Designing a minibinder against a YopX family protein

The target is a YopX family protein from Brochothrix thermosphacta, or possibly one domain of it. The binding site centres on an exposed strand and a neighbouring, largely hydrophobic patch.

Target sequence: MKTKFRAWDIRKNVMREVVVLHFNEASNISGASYWSEDMELKSLHGNHIELMQYTGLKDSNCVDIYEGDVVEFCDFDSLRTGGNTSDKTRKAEVVFIQGGYFVKDGDYEALLYDALINDSDLKIIGNVWEEGDVLNDRENSEGN

Starting binder, 64 residues: MEDDDLVVIFEKDGKYIAYYLVPNDENLKPEDVDKDPKIQKVIDQVKKEHPGVEYRVIFGSEYN

In silico complex, binder last:
């Protein structure tokens, strides 16, 4: 499936797999529903979730990459600088910026697709919700 | 099989009300959703919450 979502449940601090996506009269997303452990459909209001979309791309372990994931990859910087710097292992957050998905860490920014092409071993190592409180740490939103 | 998951699209008055994202491990076709009690449970709940809503079912690879 190319369009799917996960939702961070702000009140419970847990990631939910989205089953139903709800819209309001303005056609904006108003909430999400998920299956409880008891197989009941539970709904969360949009004010109580942070919604993350699937990027359409998979990591080296064939795991779906979502907005807010933190990925690890080799930045082959020495090729760009003619050998003046070393290649680096980078950790970066997957973000949607006008026109596409990027990996971002402070001043570093690249298309997610380019990072995947340049390092076939790119992998998800976590996400900003489960590894930290992004609502109270503006510096994490600019880099990991 | 994951490429052939189902999407139930709920609409009313030309506006989207909800999307139900259905994993399709049983290789159901869109016309077969009436046979699955779990799928029907969700459809019935959305219809109860939104009287007069209509829905259509497509393969996930086909929606736009």
């Amino acid at each position: 499936m190319k369009t799917k979502f996960r939702a961070w449940d702000i009140r419970k601090n847990v990631m939910r797999e989205v089953v139903v996506l709800h819209f309001n009269e303005a056609s904006n997303i108003s909430g999400a529903s998920y299956w409880s452990e008891d197989m009941e459909l539970k709904s969360l209001h949009g004010n109580h979730i942070e919604l993350m979309q699937y990027t359409g791309l998979k990591d080296s372990n064939c795991v779906d990459i979502y907005e807010g994931d933190v990925v690890e990859f080799c930045d082959f910087d020495s090729l760009r600088t003619g050998g003046n710097t070393s290649d680096k292992t980078r950790k970066a957050e997957v973000v949607f910026i006008q026109g596409g998905y990027f990996v971002k860490d402070g001043d570093y920014e690249a298309l997610l697709y380019d990072a995947l092409i340049n390092d076939s071993d790119l992998k998800i190592i976590g996400n900003v919700w489960e590894e930290g409180d992004v609502l109270n740490d503006r510096e994490n939103s600019e880099g990991n | 099989m994951e490429d052939d998951d189902l999407v139930v699209i709920f609409e009313k008055d030309g506006k989207y009300i909800a999307y139900y994202l259905v994993p399709n491990d049983e290789n159901l076709k869109p016309e077969d959703v009436d046979k699955d009690p779990k799928i029907q449970k969700v459809i019935d709940q959305v219809k109860k919450e939104h009287p007069g809503v209509e829905y259509r079912v497509i393969f996930g690879s086909e929606y736009n």

The binder's second strand pairs with the target's V19 to F23 stretch through backbone hydrogen bonds, while its second helix lies against target W35, M39 and L41. All structures and binding effects here are computed, and none has been tested by experiment. Each candidate is made from, and compared with, the template, the best design so far. Mutations are always in the binder.

1. What does K38F do in the second helix? Predicted binding is greatly reduced. Binder K38 rests against target W35, whereas F38 reaches both W35 and M39, and binder E49 gains a hydrogen bond to target S43. These added contacts do not explain the loss, and the starting design remains the template.

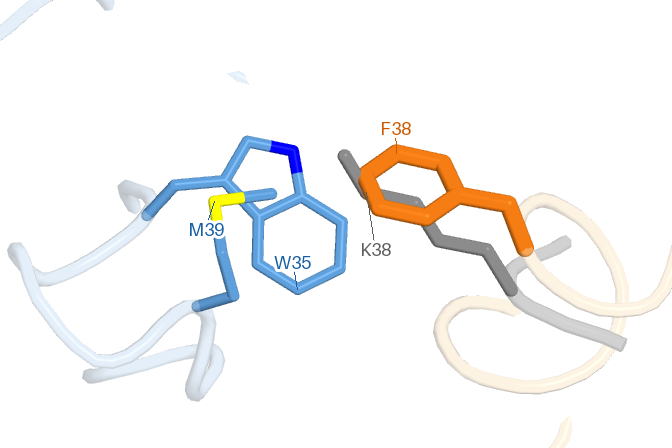
K38F beside target W35 and M39, with the old side chain gray, the new one orange and target residues blue. Here and below, any dashes link polar atoms that lie close in one sampled model; the text counts only contacts that most of the models share.

2. How does L6E/I17F fare? Predicted binding falls sharply, and the candidate cannot be placed reliably on the target. Binder L6, in the first strand, has no consistent target contact, while I17, in the second, pairs its backbone with target F23. A new charge or a bulky ring may disturb the binder's sheet, but their effects cannot be separated.

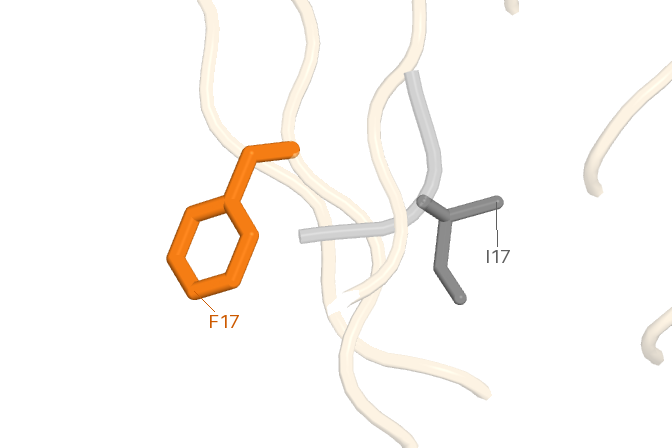
I17F laid onto the earlier pose, with no target residue close enough to draw.

3. What happens with L21S in the pairing strand? Predicted binding is reduced. Serine keeps the leucine's backbone bond to target V19 and adds a hydrogen bond to the backbone of target T3; binder N64 also bonds to target M1. These polar gains may not make up for removing a hydrophobic side chain from the strand junction.

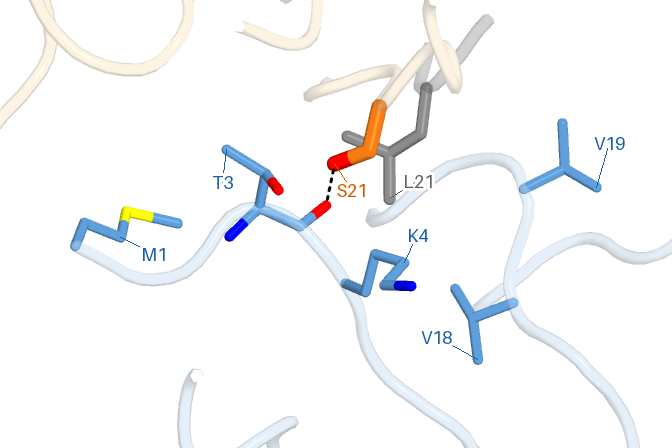
L21S with target M1, T3, K4, V18 and V19.

4. What is the effect of L6I? Predicted binding is essentially unchanged. Neither side chain makes lasting contact with the target, and this first-strand position appears to accept a similar hydrophobic residue. The template keeps L6.

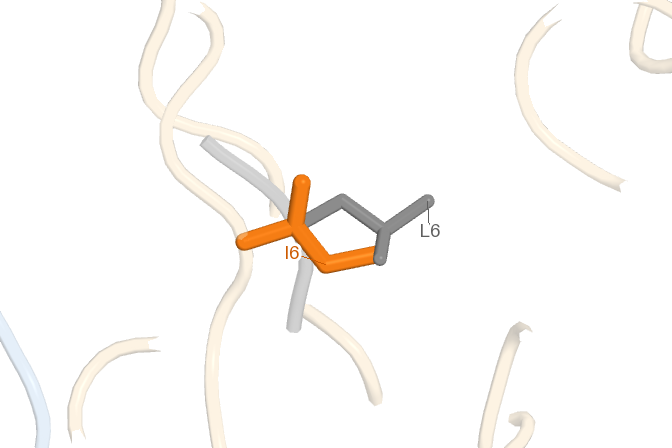
L6I, with no target residue near enough to show.

5. What follows from A18V in the second strand? There is a large reduction in predicted binding, and no dependable pose emerges. Binder A18 only grazes target V20, L21, H22 and F23. Valine branches right next to the backbone, so it may crowd the place where the two strands meet.

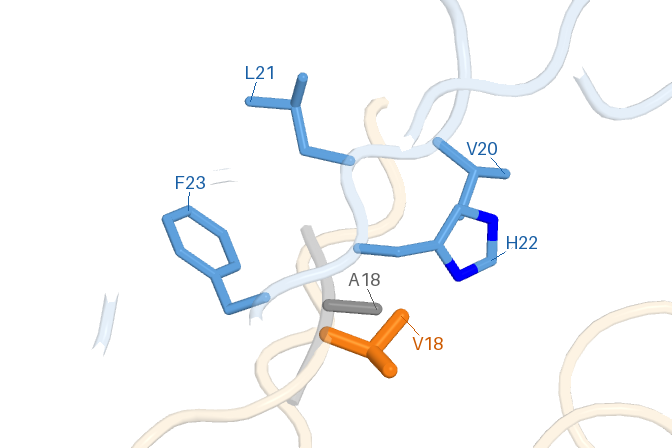
A18V alongside target V20, L21, H22 and F23.

6. What about Y19I, one position along? Predicted binding is improved. Isoleucine preserves the tyrosine's backbone bond to target L21 and its contact with F23, and now also nestles against L21. A compact hydrophobic residue that favors strands plausibly suits this nonpolar surface. This candidate becomes the template.

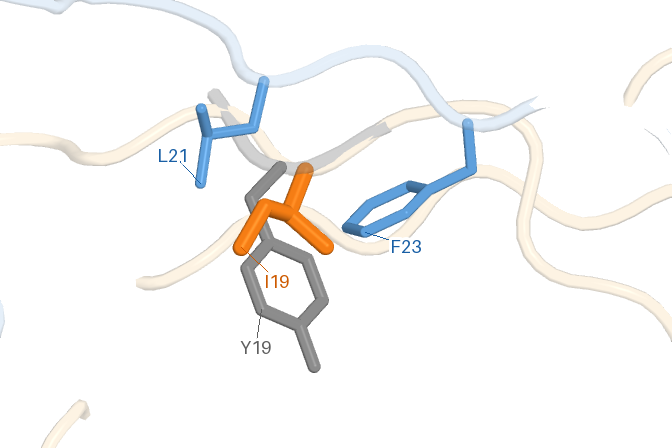
Y19I next to target L21 and F23.

7. How does the design respond to Y20D/K41E? Predicted binding is strongly reduced. Binder Y20 covers target V19 and V20, but aspartate retains only V20. In the helix, E41 still touches target W35 but loses the lysine's hydrogen bond to the M39 backbone and its salt bridge with E40. The pose shifts, and binder I19, L21 and Q45 lose packing against target L21, F5 and L41, respectively. Lost hydrophobic cover and repulsion from E40 could both contribute.

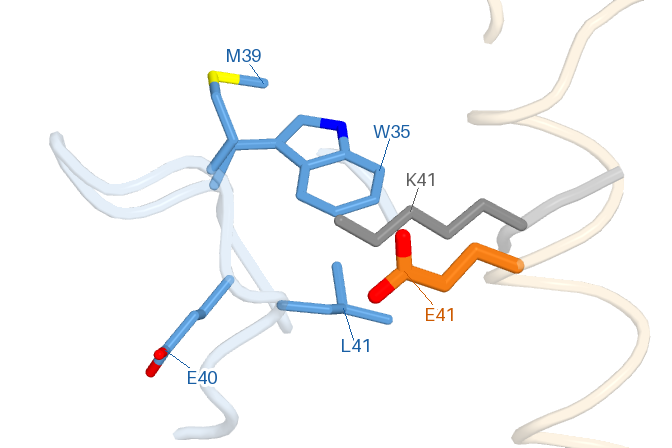
K41E with target W35, M39, E40 and L41.

8. What comes of the loop mutations D25Y/N64W? Predicted binding stays about the same. Binder D25 brushes target K2, while Y25 has no persistent contact. At the chain's end, W64 leans on target T3, where asparagine had no regular partner. The pair brings no net benefit and is not kept.

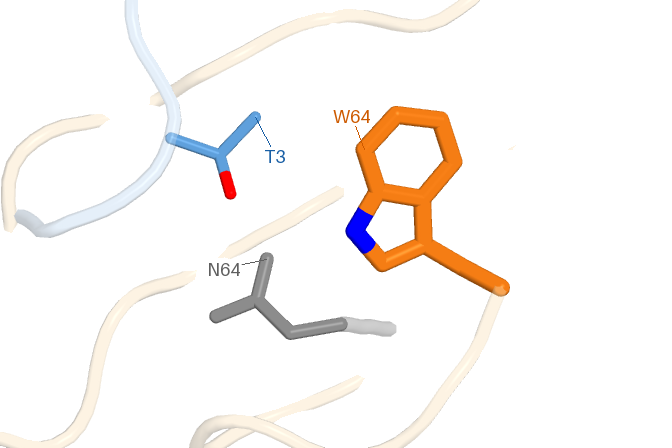
N64W near target T3, with the old binder laid onto the new pose.

9. Does D3K, near the binder's N-terminus, make a difference? It leaves predicted binding about level. Neither aspartate nor lysine engages the target consistently, which may be why reversing the charge matters so little here. D3 stays.

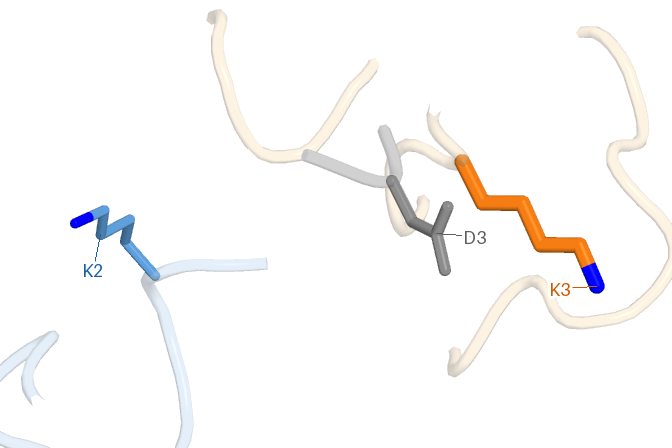
D3K in the vicinity of target K2.

10. Where does I19R/L21I lead? Predicted binding is reduced. R19 keeps the isoleucine's contacts with target L21 and F23 and adds a hydrogen bond to the T3 backbone. I21, however, merely skims target V19, giving up the leucine's backbone bond there and its packing against F5. Binder V46, E49 and H50 gain contacts with target V20, S43 and H22, respectively, while binder K15 loses its bond to the E25 backbone. Weaker strand pairing may outweigh the gains, though neither mutation is tested alone.

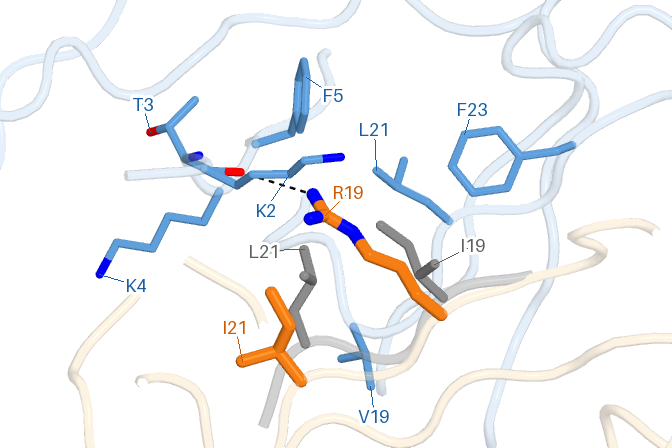
I19R/L21I with target K2, T3, K4, F5, V19, L21 and F23.

11. What does A18Y do to the strand interface? It lowers predicted binding. In this template, binder A18 sits against target H22. Tyrosine also reaches V20, and binder E2 gains a backbone bond to target M1, but binder I19 and L21 lose their packing against target L21 and F5. The ring may gain its contact at its neighbours' expense. It costs less than the smaller valine did in the earlier template, so shape probably matters as well as size.

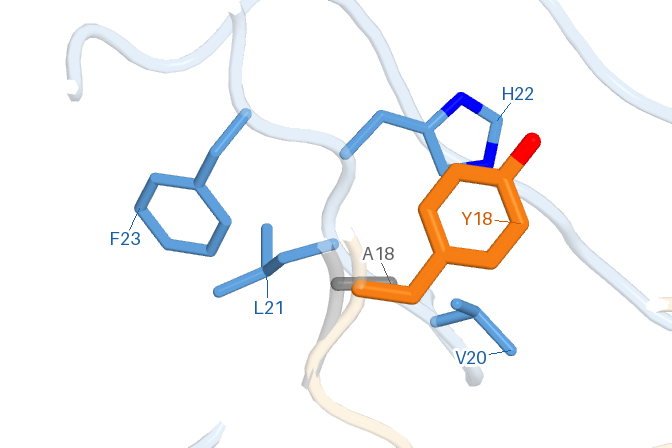
A18Y with target V20, L21, H22 and F23.

12. How does V7L/Y63F compare with the template? Predicted binding is improved. Position 7, in the first strand, has no stable target contact before or after, and F63, in the C-terminal loop, loses the tyrosine's faint touch on target T3. Elsewhere, binder D3 gains a backbone bond to target M1 and D5 a salt bridge with target K2, while I19 loses its side-chain contact with target L21. The benefit may be indirect, through how the binder presents its N-terminus, and cannot be assigned to either mutation. Both join Y19I in the template.

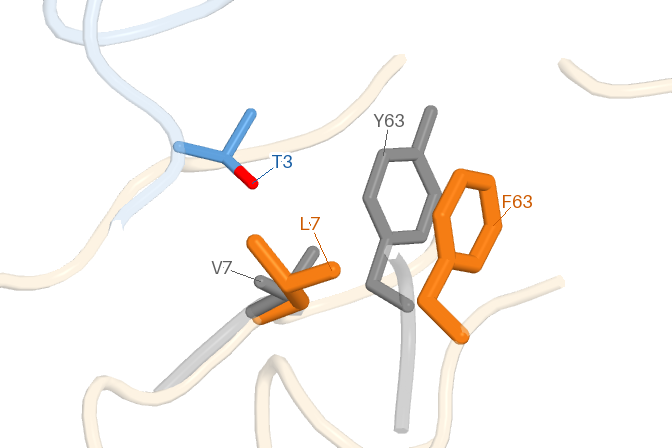
V7L/Y63F with target T3.

13. What is the result of Y20K/L21E? Predicted binding drops steeply, with no trustworthy placement on the target. In the template, binder Y20 lies over target V19 and V20, while binder L21 bonds to the V19 backbone and touches target L21. Charged side chains probably suit this hydrophobic stretch poorly, although their separate costs are unknown.

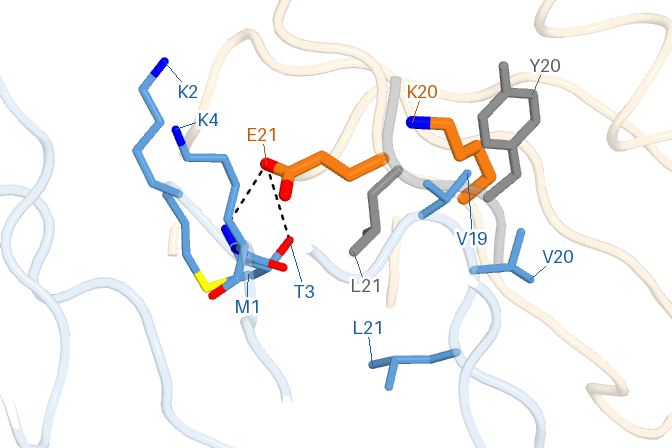
Y20K/L21E with target M1, K2, T3, K4, V19, V20 and L21.

14. Does G60A in the C-terminal loop matter? Predicted binding is much the same. Glycine has no regular target contact, and alanine only lightly touches target M1 and T3. The salt bridge between binder D5 and target K2 disappears, suggesting that it is not essential. The template retains G60.

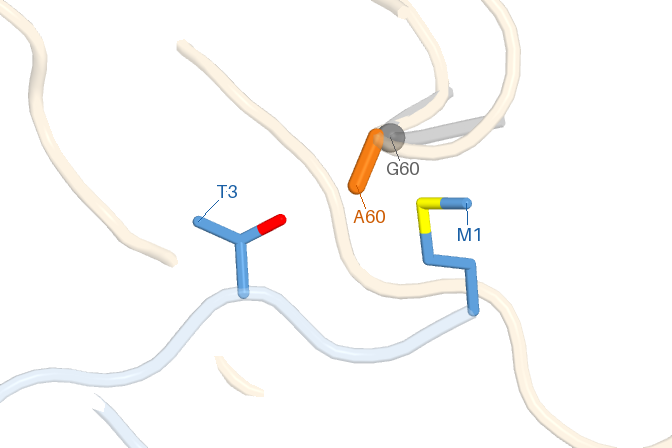
G60A near target M1 and T3.

15. What does E2D change at the N-terminus? Predicted binding is effectively unchanged. Binder E2 lies against target K2, whereas the shorter aspartate keeps the charge but loses the contact. This peripheral interaction seems to contribute little, and E2 is retained.

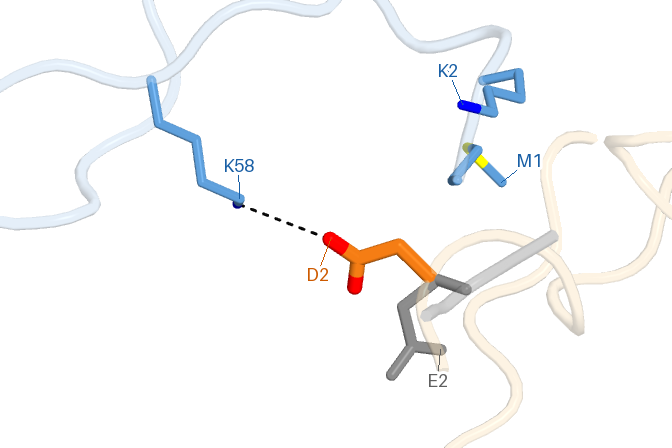
E2D with target M1, K2 and K58.

16. How does A18V/E49M turn out? Predicted binding is greatly reduced, and the pose becomes uncertain. In the template, binder A18 lightly contacts target V20 through F23, and E49, in the second helix, just reaches H22. A18V alone gave a similar result in the starting design, so valine is the likelier cause; the effect of methionine is unresolved.

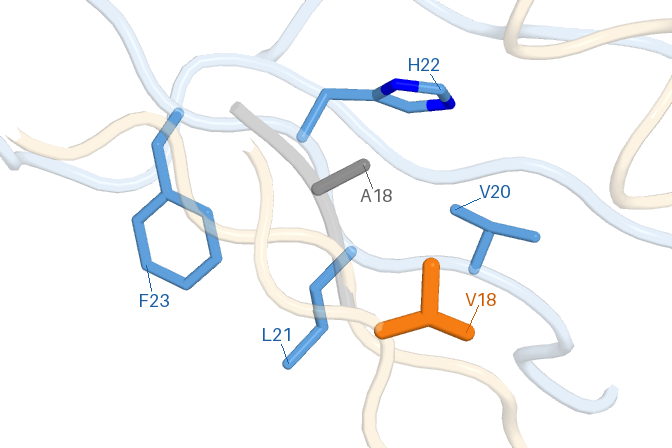
A18V laid onto the earlier pose, with target V20, L21, H22 and F23.

The best design is candidate 12, carrying V7L/Y19I/Y63F. Its predicted binding is greatly improved over the start, and its interface is modelled with confidence.

Final binder: MEDDDLLVIFEKDGKYIAIYLVPNDENLKPEDVDKDPKIQKVIDQVKKEHPGVEYRVIFGSEFN

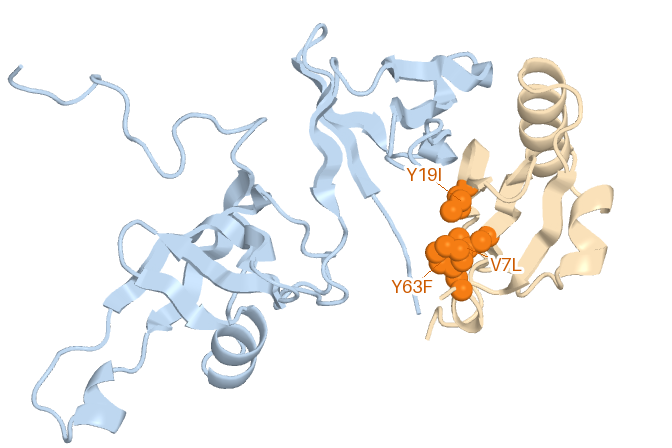
The final complex, with the target pale blue, the binder pale orange and side chains that differ from the start as orange spheres.

For this target, the predictions favor a strand whose positions 17, 19 and 21 pair with the backbone of target F23, L21 and V19, respectively. Hydrophobic side chains line it: binder Y16 and I19 against target F23, Y20 over V19 and V20, and leucine at 21 against target L21. Isoleucine does better than tyrosine at 19, and alanine does better than valine or tyrosine at 18.

The helix supplies the other contact surface, with binder K41 and V42 against target W35, and V42 and Q45 against L41. K41 and Q45 also hydrogen-bond to the backbone of target M39 and L41. Lysine is favored over phenylalanine at 38. Away from the interface, L7 and F63 are favored as a pair, while the terminal contacts with target M1 and K2 appear secondary.

The predictions argue against enlarging position 18, putting serine at 21, or introducing charge at 20 together with 21 or 41. Above all, they favor preserving the strand pairing and its hydrophobic packing over collecting extra contacts around it.